Researcher: The target is an FHA domain-containing protein from a candidate division KSB1 bacterium.

Target sequence: MELLLTLKAKLYDGSILTMHAEDTPLTFKTATGKSKIALRNVVSMKNVSHVVTLRENLWANRFEIEIINGGKLIGVPKSPRAIHLCNNGAFYTRGGLQLWEIDWLEVERSHPKNFANC

Starting minibinder sequence: QISRKELESRMRRAAQYYIRRLRRLRERGAPESAYVEEINELYREMMRILAKYRRSNAGSSGSEDGDDEADDLEASMYRILAEVERVLLLQ

Modeller: All structures and binding effects here are predicted by computation rather than measured in a laboratory.

Researcher: The first trial is G59N+R86I. Neither the binder's Gly59, in a loop, nor its Arg86, in helix 3, has a steady target contact. What does the pair do to predicted affinity?

Modeller: It reduces it sharply, leaving no reliable bound arrangement. The contacts don't explain this, and neither mutation can be singled out. The starting sequence remains the working design.

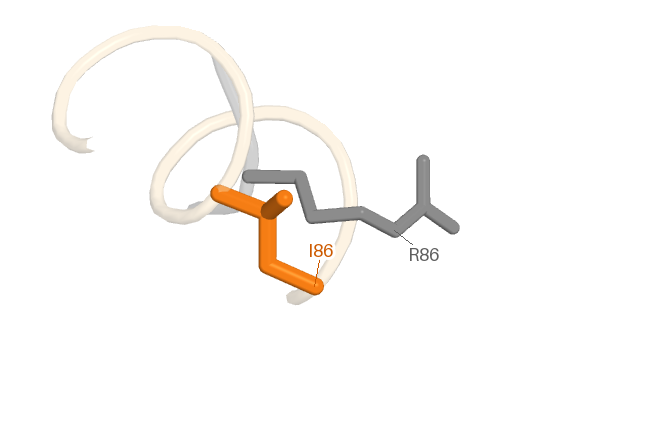
R86I, with the old side chain gray and the new one orange; target residues, blue in close-ups, are too distant to appear here. The close-ups each come from a single predicted structure, whose polar contacts are dashed; the discussion ignores those that don't recur across predictions.

Researcher: Binder Met47, in helix 2, packs against target Tyr12 and Trp100. Is M47R good or bad for binding?

Modeller: Very bad, by prediction, and the binder can no longer be placed with confidence. Burying a charge between those aromatic rings is probably costly. Met47 stays.

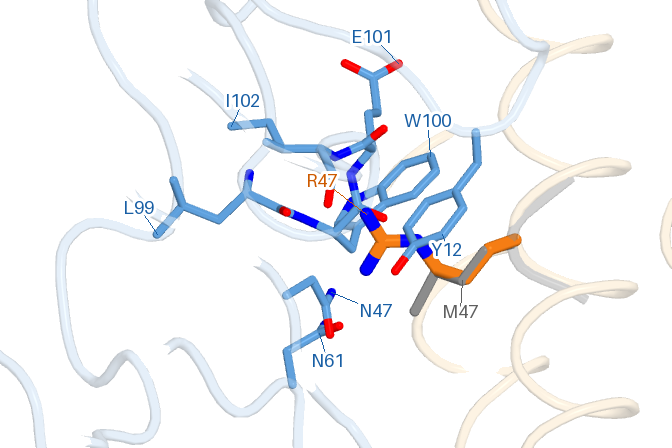
M47R among target residues including Tyr12, Trp100 and Glu101.

Researcher: Binder Leu89, in helix 3, only grazes target Leu54. Does L89Y leave affinity intact?

Modeller: No, predicted affinity drops steeply, and no convincing complex forms. Tyrosine may be too bulky here, though such a faint contact explains little. Leu89 is retained.

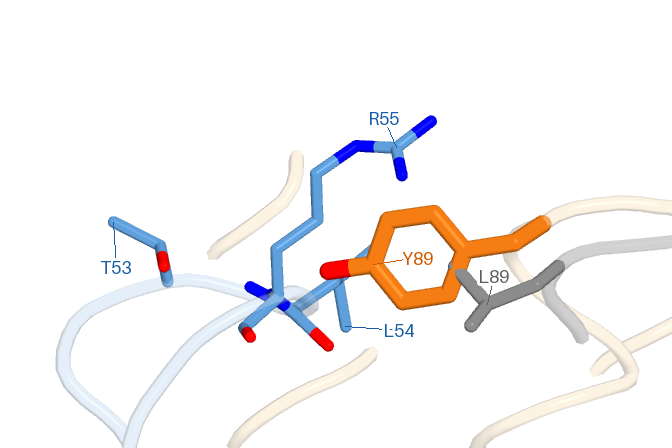
L89Y beside target Thr53, Leu54 and Arg55.

Researcher: In helix 3, binder Leu81 rests on target Trp59 and hydrogen-bonds to it through its own backbone. Does L81V improve recognition of the target?

Modeller: No, predicted recognition becomes far worse, with the binder's placement uncertain. Valine is shorter and less suited to a helix, so it may support the tryptophan ring poorly. The working design keeps leucine.

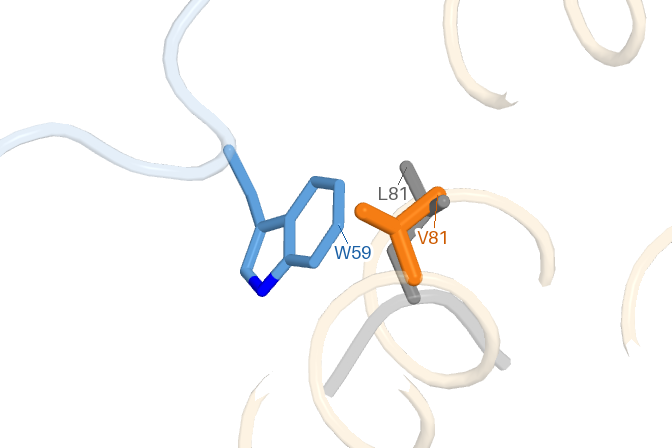
L81V next to target Trp59.

Researcher: The binder's loop residue Ala58 lightly brushes target Phe91 and Arg94. What does A58M do to affinity?

Modeller: It raises predicted affinity. Methionine packs against target Phe91 and Tyr92, suggesting that its long, flexible side chain reaches an aromatic patch that alanine hardly covers. Elsewhere, binder Val36 gains packing on target Val52, Thr53 and Leu54, while binder Tyr43 and Tyr78 lose hydrogen bonds to target Asn61. A58M enters the working design.

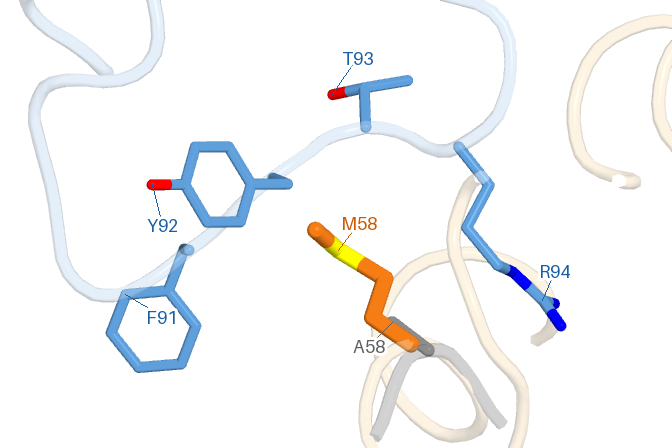
A58M with target Phe91, Tyr92, Thr93 and Arg94.

Researcher: Binder Glu32, in helix 2, lies against target Thr53 and Leu54 and hydrogen-bonds to the latter's backbone. Good or bad for binding: E32R?

Modeller: Very bad in the prediction, which yields no dependable complex. Glutamate can accept a hydrogen bond from a backbone amide, whereas arginine's side chain is a donor, so the swap probably removes an anchor. Glu32 stays.

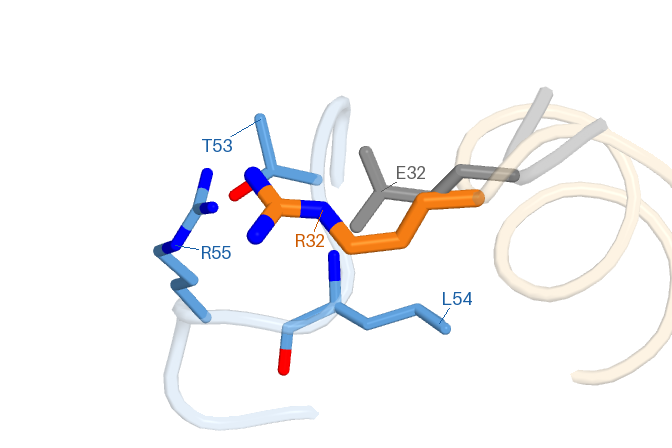
E32R near target Thr53, Leu54 and Arg55.

Researcher: Binder Arg55, in helix 2, packs against target Asp13, forms a salt bridge with it and hydrogen-bonds to target Ser15. Does affinity survive R55D?

Modeller: No, computed affinity falls a long way, and the binder has no clear position on the target. The likely cause is that a short, negative side chain repels the aspartate that arginine attracts. The mutation is dropped.

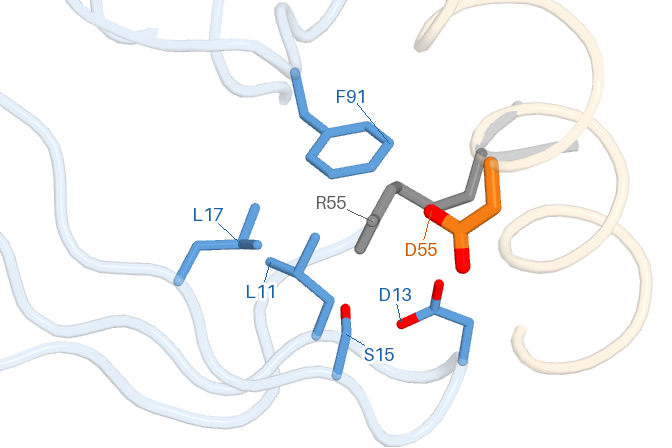
R55D with nearby target residues including Asp13, Ser15 and Phe91.

Researcher: Binder Met47 now leans on target Tyr12, while binder Ala82, in helix 3, scarcely reaches target Trp59. Does M47L+A82N confer improved recognition?

Modeller: Yes, predicted recognition improves. Leucine keeps the packing on target Tyr12, and asparagine still only skims target Trp59. Leucine may suit the aromatic surroundings where arginine does not, but these similar contacts don't reveal which mutation helps. Both are carried forward.

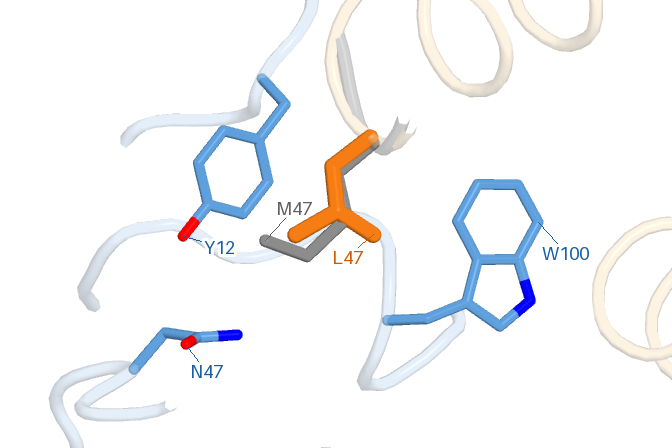
M47L beside target Tyr12, Asn47 and Trp100.

Researcher: Binder Arg54, in helix 2, hydrogen-bonds to the backbone of target Arg94 and Gly96. It also packs against target Trp100 and Glu101, with a salt bridge to the latter. What does R54Y do to affinity?

Modeller: It raises modelled affinity. Tyrosine hydrogen-bonds to the backbone of target Gly95 and lies against target Gln98, Trp100 and Glu101. Binder Arg55 takes over the salt bridge, and binder Asp67 gains hydrogen bonds to the target's His84 and Gly96 backbone. The ring plausibly fits this surface better while its neighbour supplies the charge. R54Y joins the working design.

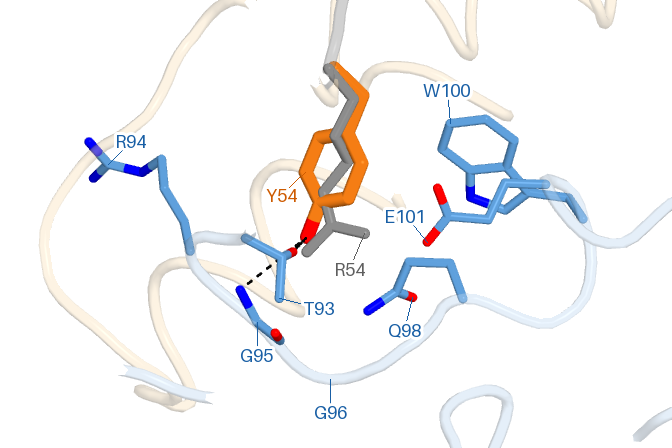
R54Y among target residues including Gly95, Gln98, Trp100 and Glu101.

Researcher: Binder Asn57, in helix 2, has a marginal contact with target Arg94, and binder Leu81 still sits on target Trp59. Is N57E+L81V good or bad for binding?

Modeller: It is predicted to be very bad. Glutamate barely reaches target Arg94. Valine still touches target Trp59 but lacks the backbone hydrogen bond, and binder Asp67 loses hydrogen bonds to target His84, Gly96 and Gln98. L81V is the likelier culprit, given its earlier result alone, although N57E may contribute. Neither is kept.

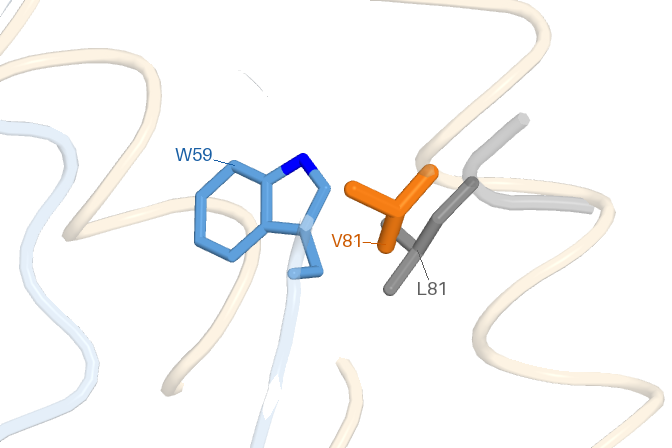
L81V alongside target Trp59.

Researcher: In helix 2, binder Asn40 packs against target His50, and binder Arg48 just brushes target Tyr12. Does N40Q+R48V leave affinity intact?

Modeller: Yes, predicted affinity is about the same. Glutamine preserves the contact with target His50, and valine settles against target Tyr12. Both sites seem to allow some variation, though opposing effects could cancel. The working design is unchanged.

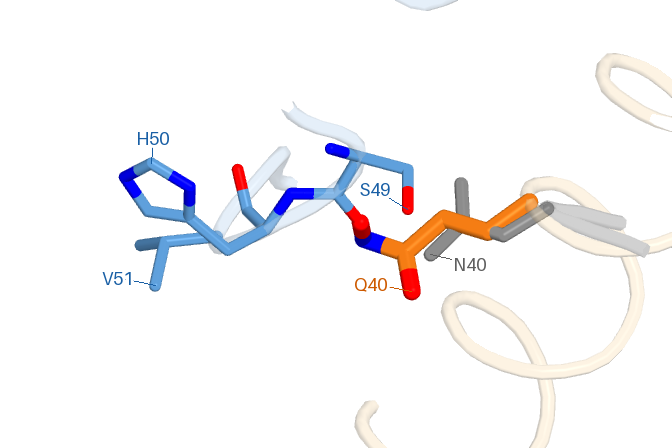
N40Q with target Ser49, His50 and Val51.

Researcher: Binder Glu69, in helix 3, forms a salt bridge with target Arg94. Does E69R improve recognition?

Modeller: No, predicted recognition is essentially unaffected. The new arginine has no steady partner on the target, so the bridge appears dispensable, perhaps because water competes well for those charges. Glu69 remains in place.

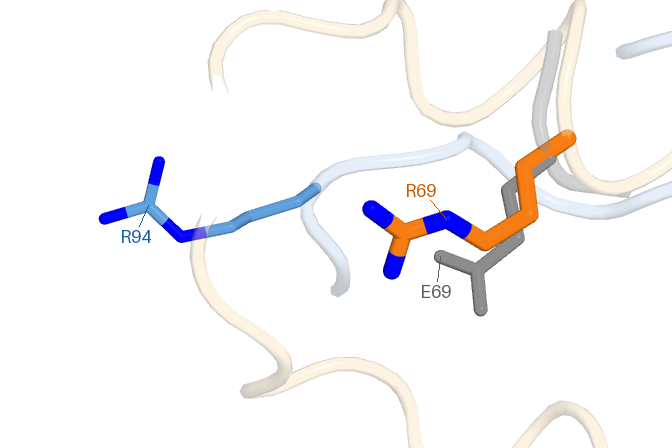
E69R and target Arg94.

Researcher: Binder Tyr43, in helix 2, contacts target Ser49 and Trp59. Binder Tyr78, in helix 3, packs against the same tryptophan and hydrogen-bonds to the backbone of target Asn61. What does Y43W+Y78N do to affinity?

Modeller: It greatly reduces predicted affinity. The new tryptophan touches target Ser49, Trp59 and Ala60, while the asparagine reaches target Trp59 without the bond to Asn61. Binder Ile39 also loses contact with target Trp59. Enlarging one side chain and shrinking another may upset the fit around that ring, but this trial cannot separate their effects. Both mutations are discarded.

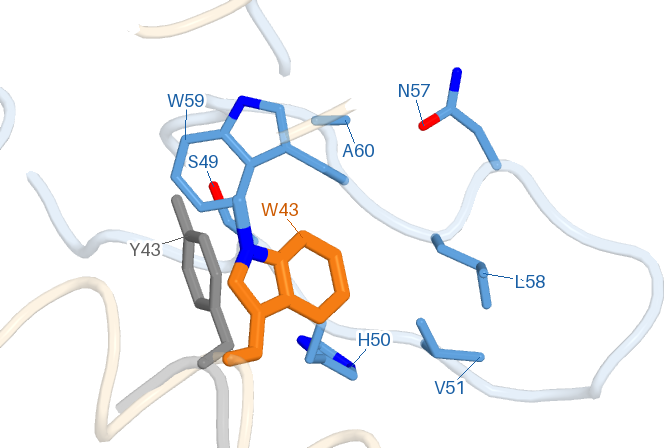
Y43W among target residues including Ser49, Trp59 and Ala60.

Researcher: Binder Lys52, in helix 2, rests against target Asp13. Good or bad for binding: K52H?

Modeller: Neither, as predicted binding hardly changes. Histidine also rests against target Asp13, and binder Arg44 gains a hydrogen bond to target Tyr12. A full positive charge seems unnecessary at this position. The working design keeps lysine.

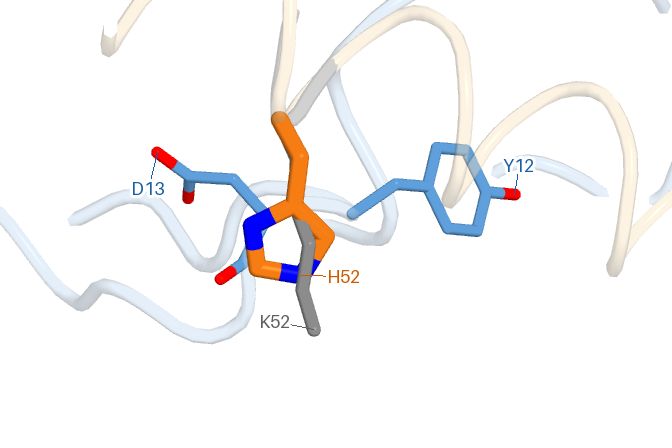
K52H beside target Tyr12 and Asp13.

Researcher: With binder Tyr43 still against target Ser49 and Trp59, does Y43W on its own leave affinity intact?

Modeller: No, predicted affinity drops heavily. Tryptophan keeps those partners and adds target Asn61, but binder Lys52 parts from target Asp13, and binder Asp67 loses its bonds to target His84 and Gly96. The larger ring may shift the binder enough to disturb distant contacts. Y43W is thus harmful without Y78N, whose own effect remains unknown. Tyr43 stays.

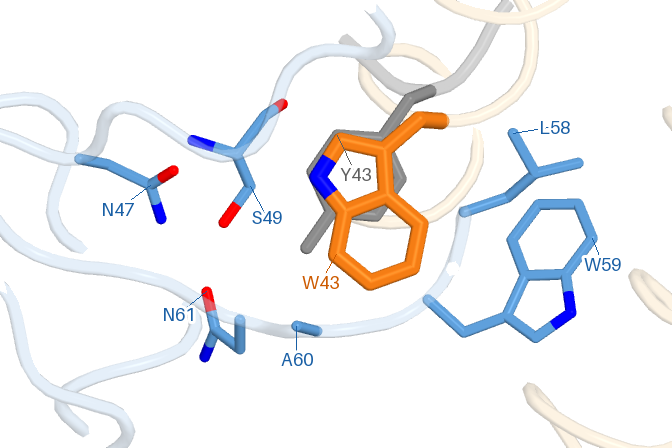
Y43W with target neighbours including Ser49, Trp59 and Asn61.

Researcher: Binder Ala51, in helix 2, touches target Tyr12 and Asp13. Does A51V confer better recognition?

Modeller: Yes, modelled recognition improves. Valine contacts target Leu11, Asp13, Trp100 and Glu101, so its extra methyl groups probably fill space that alanine leaves open. Packing also shifts along the helix: binder Ile39 gains target Val51, and binder Tyr43 trades target Ser49 for His50. A51V becomes part of the working design.

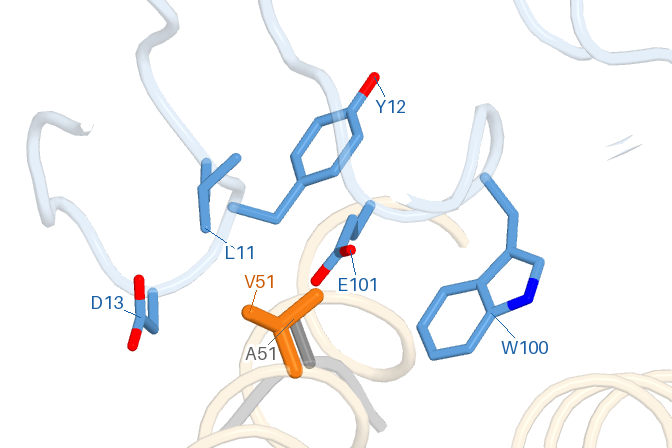
A51V with target Leu11, Tyr12, Asp13, Trp100 and Glu101.

Researcher: Binder Val51 now sits among target Leu11, Asp13, Trp100 and Glu101, and binder Leu81 packs against target Trp59. What does V51T+L81Q do to affinity?

Modeller: It lowers predicted affinity by a wide margin. Threonine touches target Tyr12, Asp13 and Glu101 but misses Leu11 and Trp100. Glutamine contacts target Leu58 and Trp59 and hydrogen-bonds to the former's backbone. Both mutations put polar groups at hydrophobic contacts, which probably costs more than the new bond repays, although their shares are unclear. Neither is adopted.

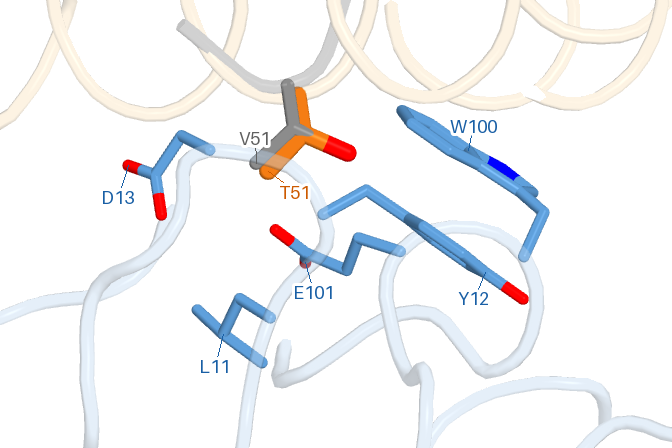
V51T amid target Leu11, Tyr12, Asp13, Trp100 and Glu101.

Researcher: Binder Arg79 and Arg86, both in helix 3, make no lasting contact with the target. Is R79D+R86I good or bad for binding?

Modeller: Bad, according to the prediction. Neither replacement gains a steady contact, yet binder Asn40 loses its hydrogen bond to the backbone of target His50, binder Tyr43 leaves that histidine, and binder Val36 leaves target Val52. Direct contacts offer no explanation, though altered charge or helix stability might. The pair is set aside.

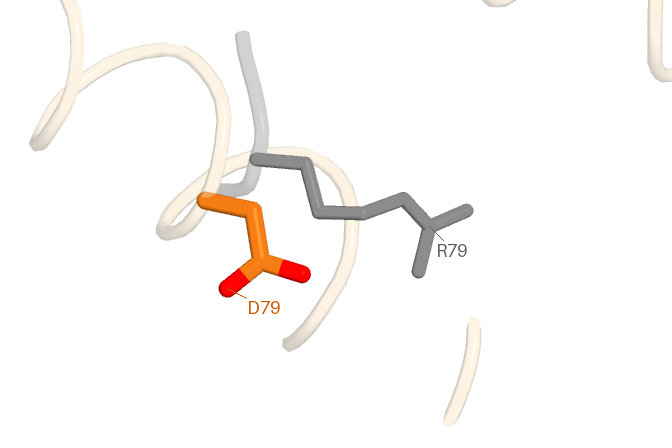
R79D, with no target residue near enough to be drawn.

Researcher: Which design is best overall?

Modeller: The working design carrying M47L+A51V+R54Y+A58M+A82N. It is predicted to bind far better than the start, with a confidently modelled interface.

Final sequence: QISRKELESRMRRAAQYYIRRLRRLRERGAPESAYVEEINELYREMLRILVKYYRSNMGSSGSEDGDDEADDLEASMYRILNEVERVLLLQ

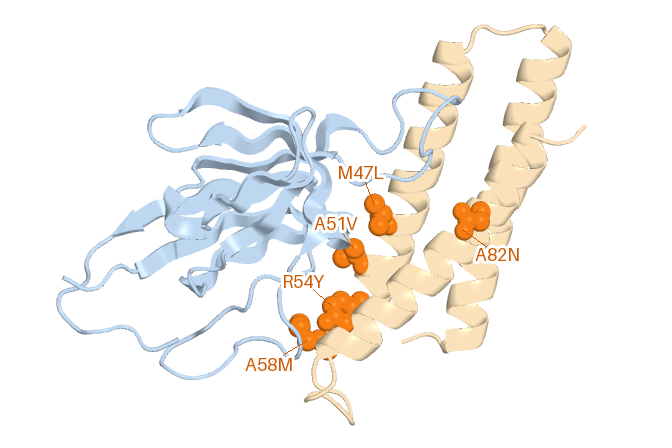
The whole final complex, with the target pale blue, the binder pale orange and side chains that differ from the start as orange spheres.

Researcher: What does this target want from a binder?

Modeller: The predictions favor closely fitted hydrophobic packing around the target's Trp59 and Trp100. Target Trp59 is met by binder Ile39, Tyr43, Tyr78, Leu81 and Glu85, with a hydrogen bond from binder Asn82 in the final complex. Target Trp100 is met by binder residues including Leu47, Leu50, Val51 and Tyr54. On that side, the preferred choices are a nonpolar chain at binder position 47, valine at 51 and tyrosine at 54. Methionine is favored at 58, where it ends up against target Thr93.

They also favor particular polar anchors: binder Glu32 at the backbone of target Leu54, and binder Arg55 near the target's acidic Asp13 and Glu101. Hydrogen bonds from binder Asp67 accompany one gain and are lost in several setbacks, though no mutation tests them directly. Binder positions 40, 48, 52 and 69 look more tolerant.

In the binder, the predictions argue against reversing the charge at 32 or 55, placing arginine at 47, shortening Leu81, enlarging Tyr43 or Leu89, and making 51 and 81 polar together. Even residues without steady target contacts call for care, since both pairs containing R86I weaken predicted binding.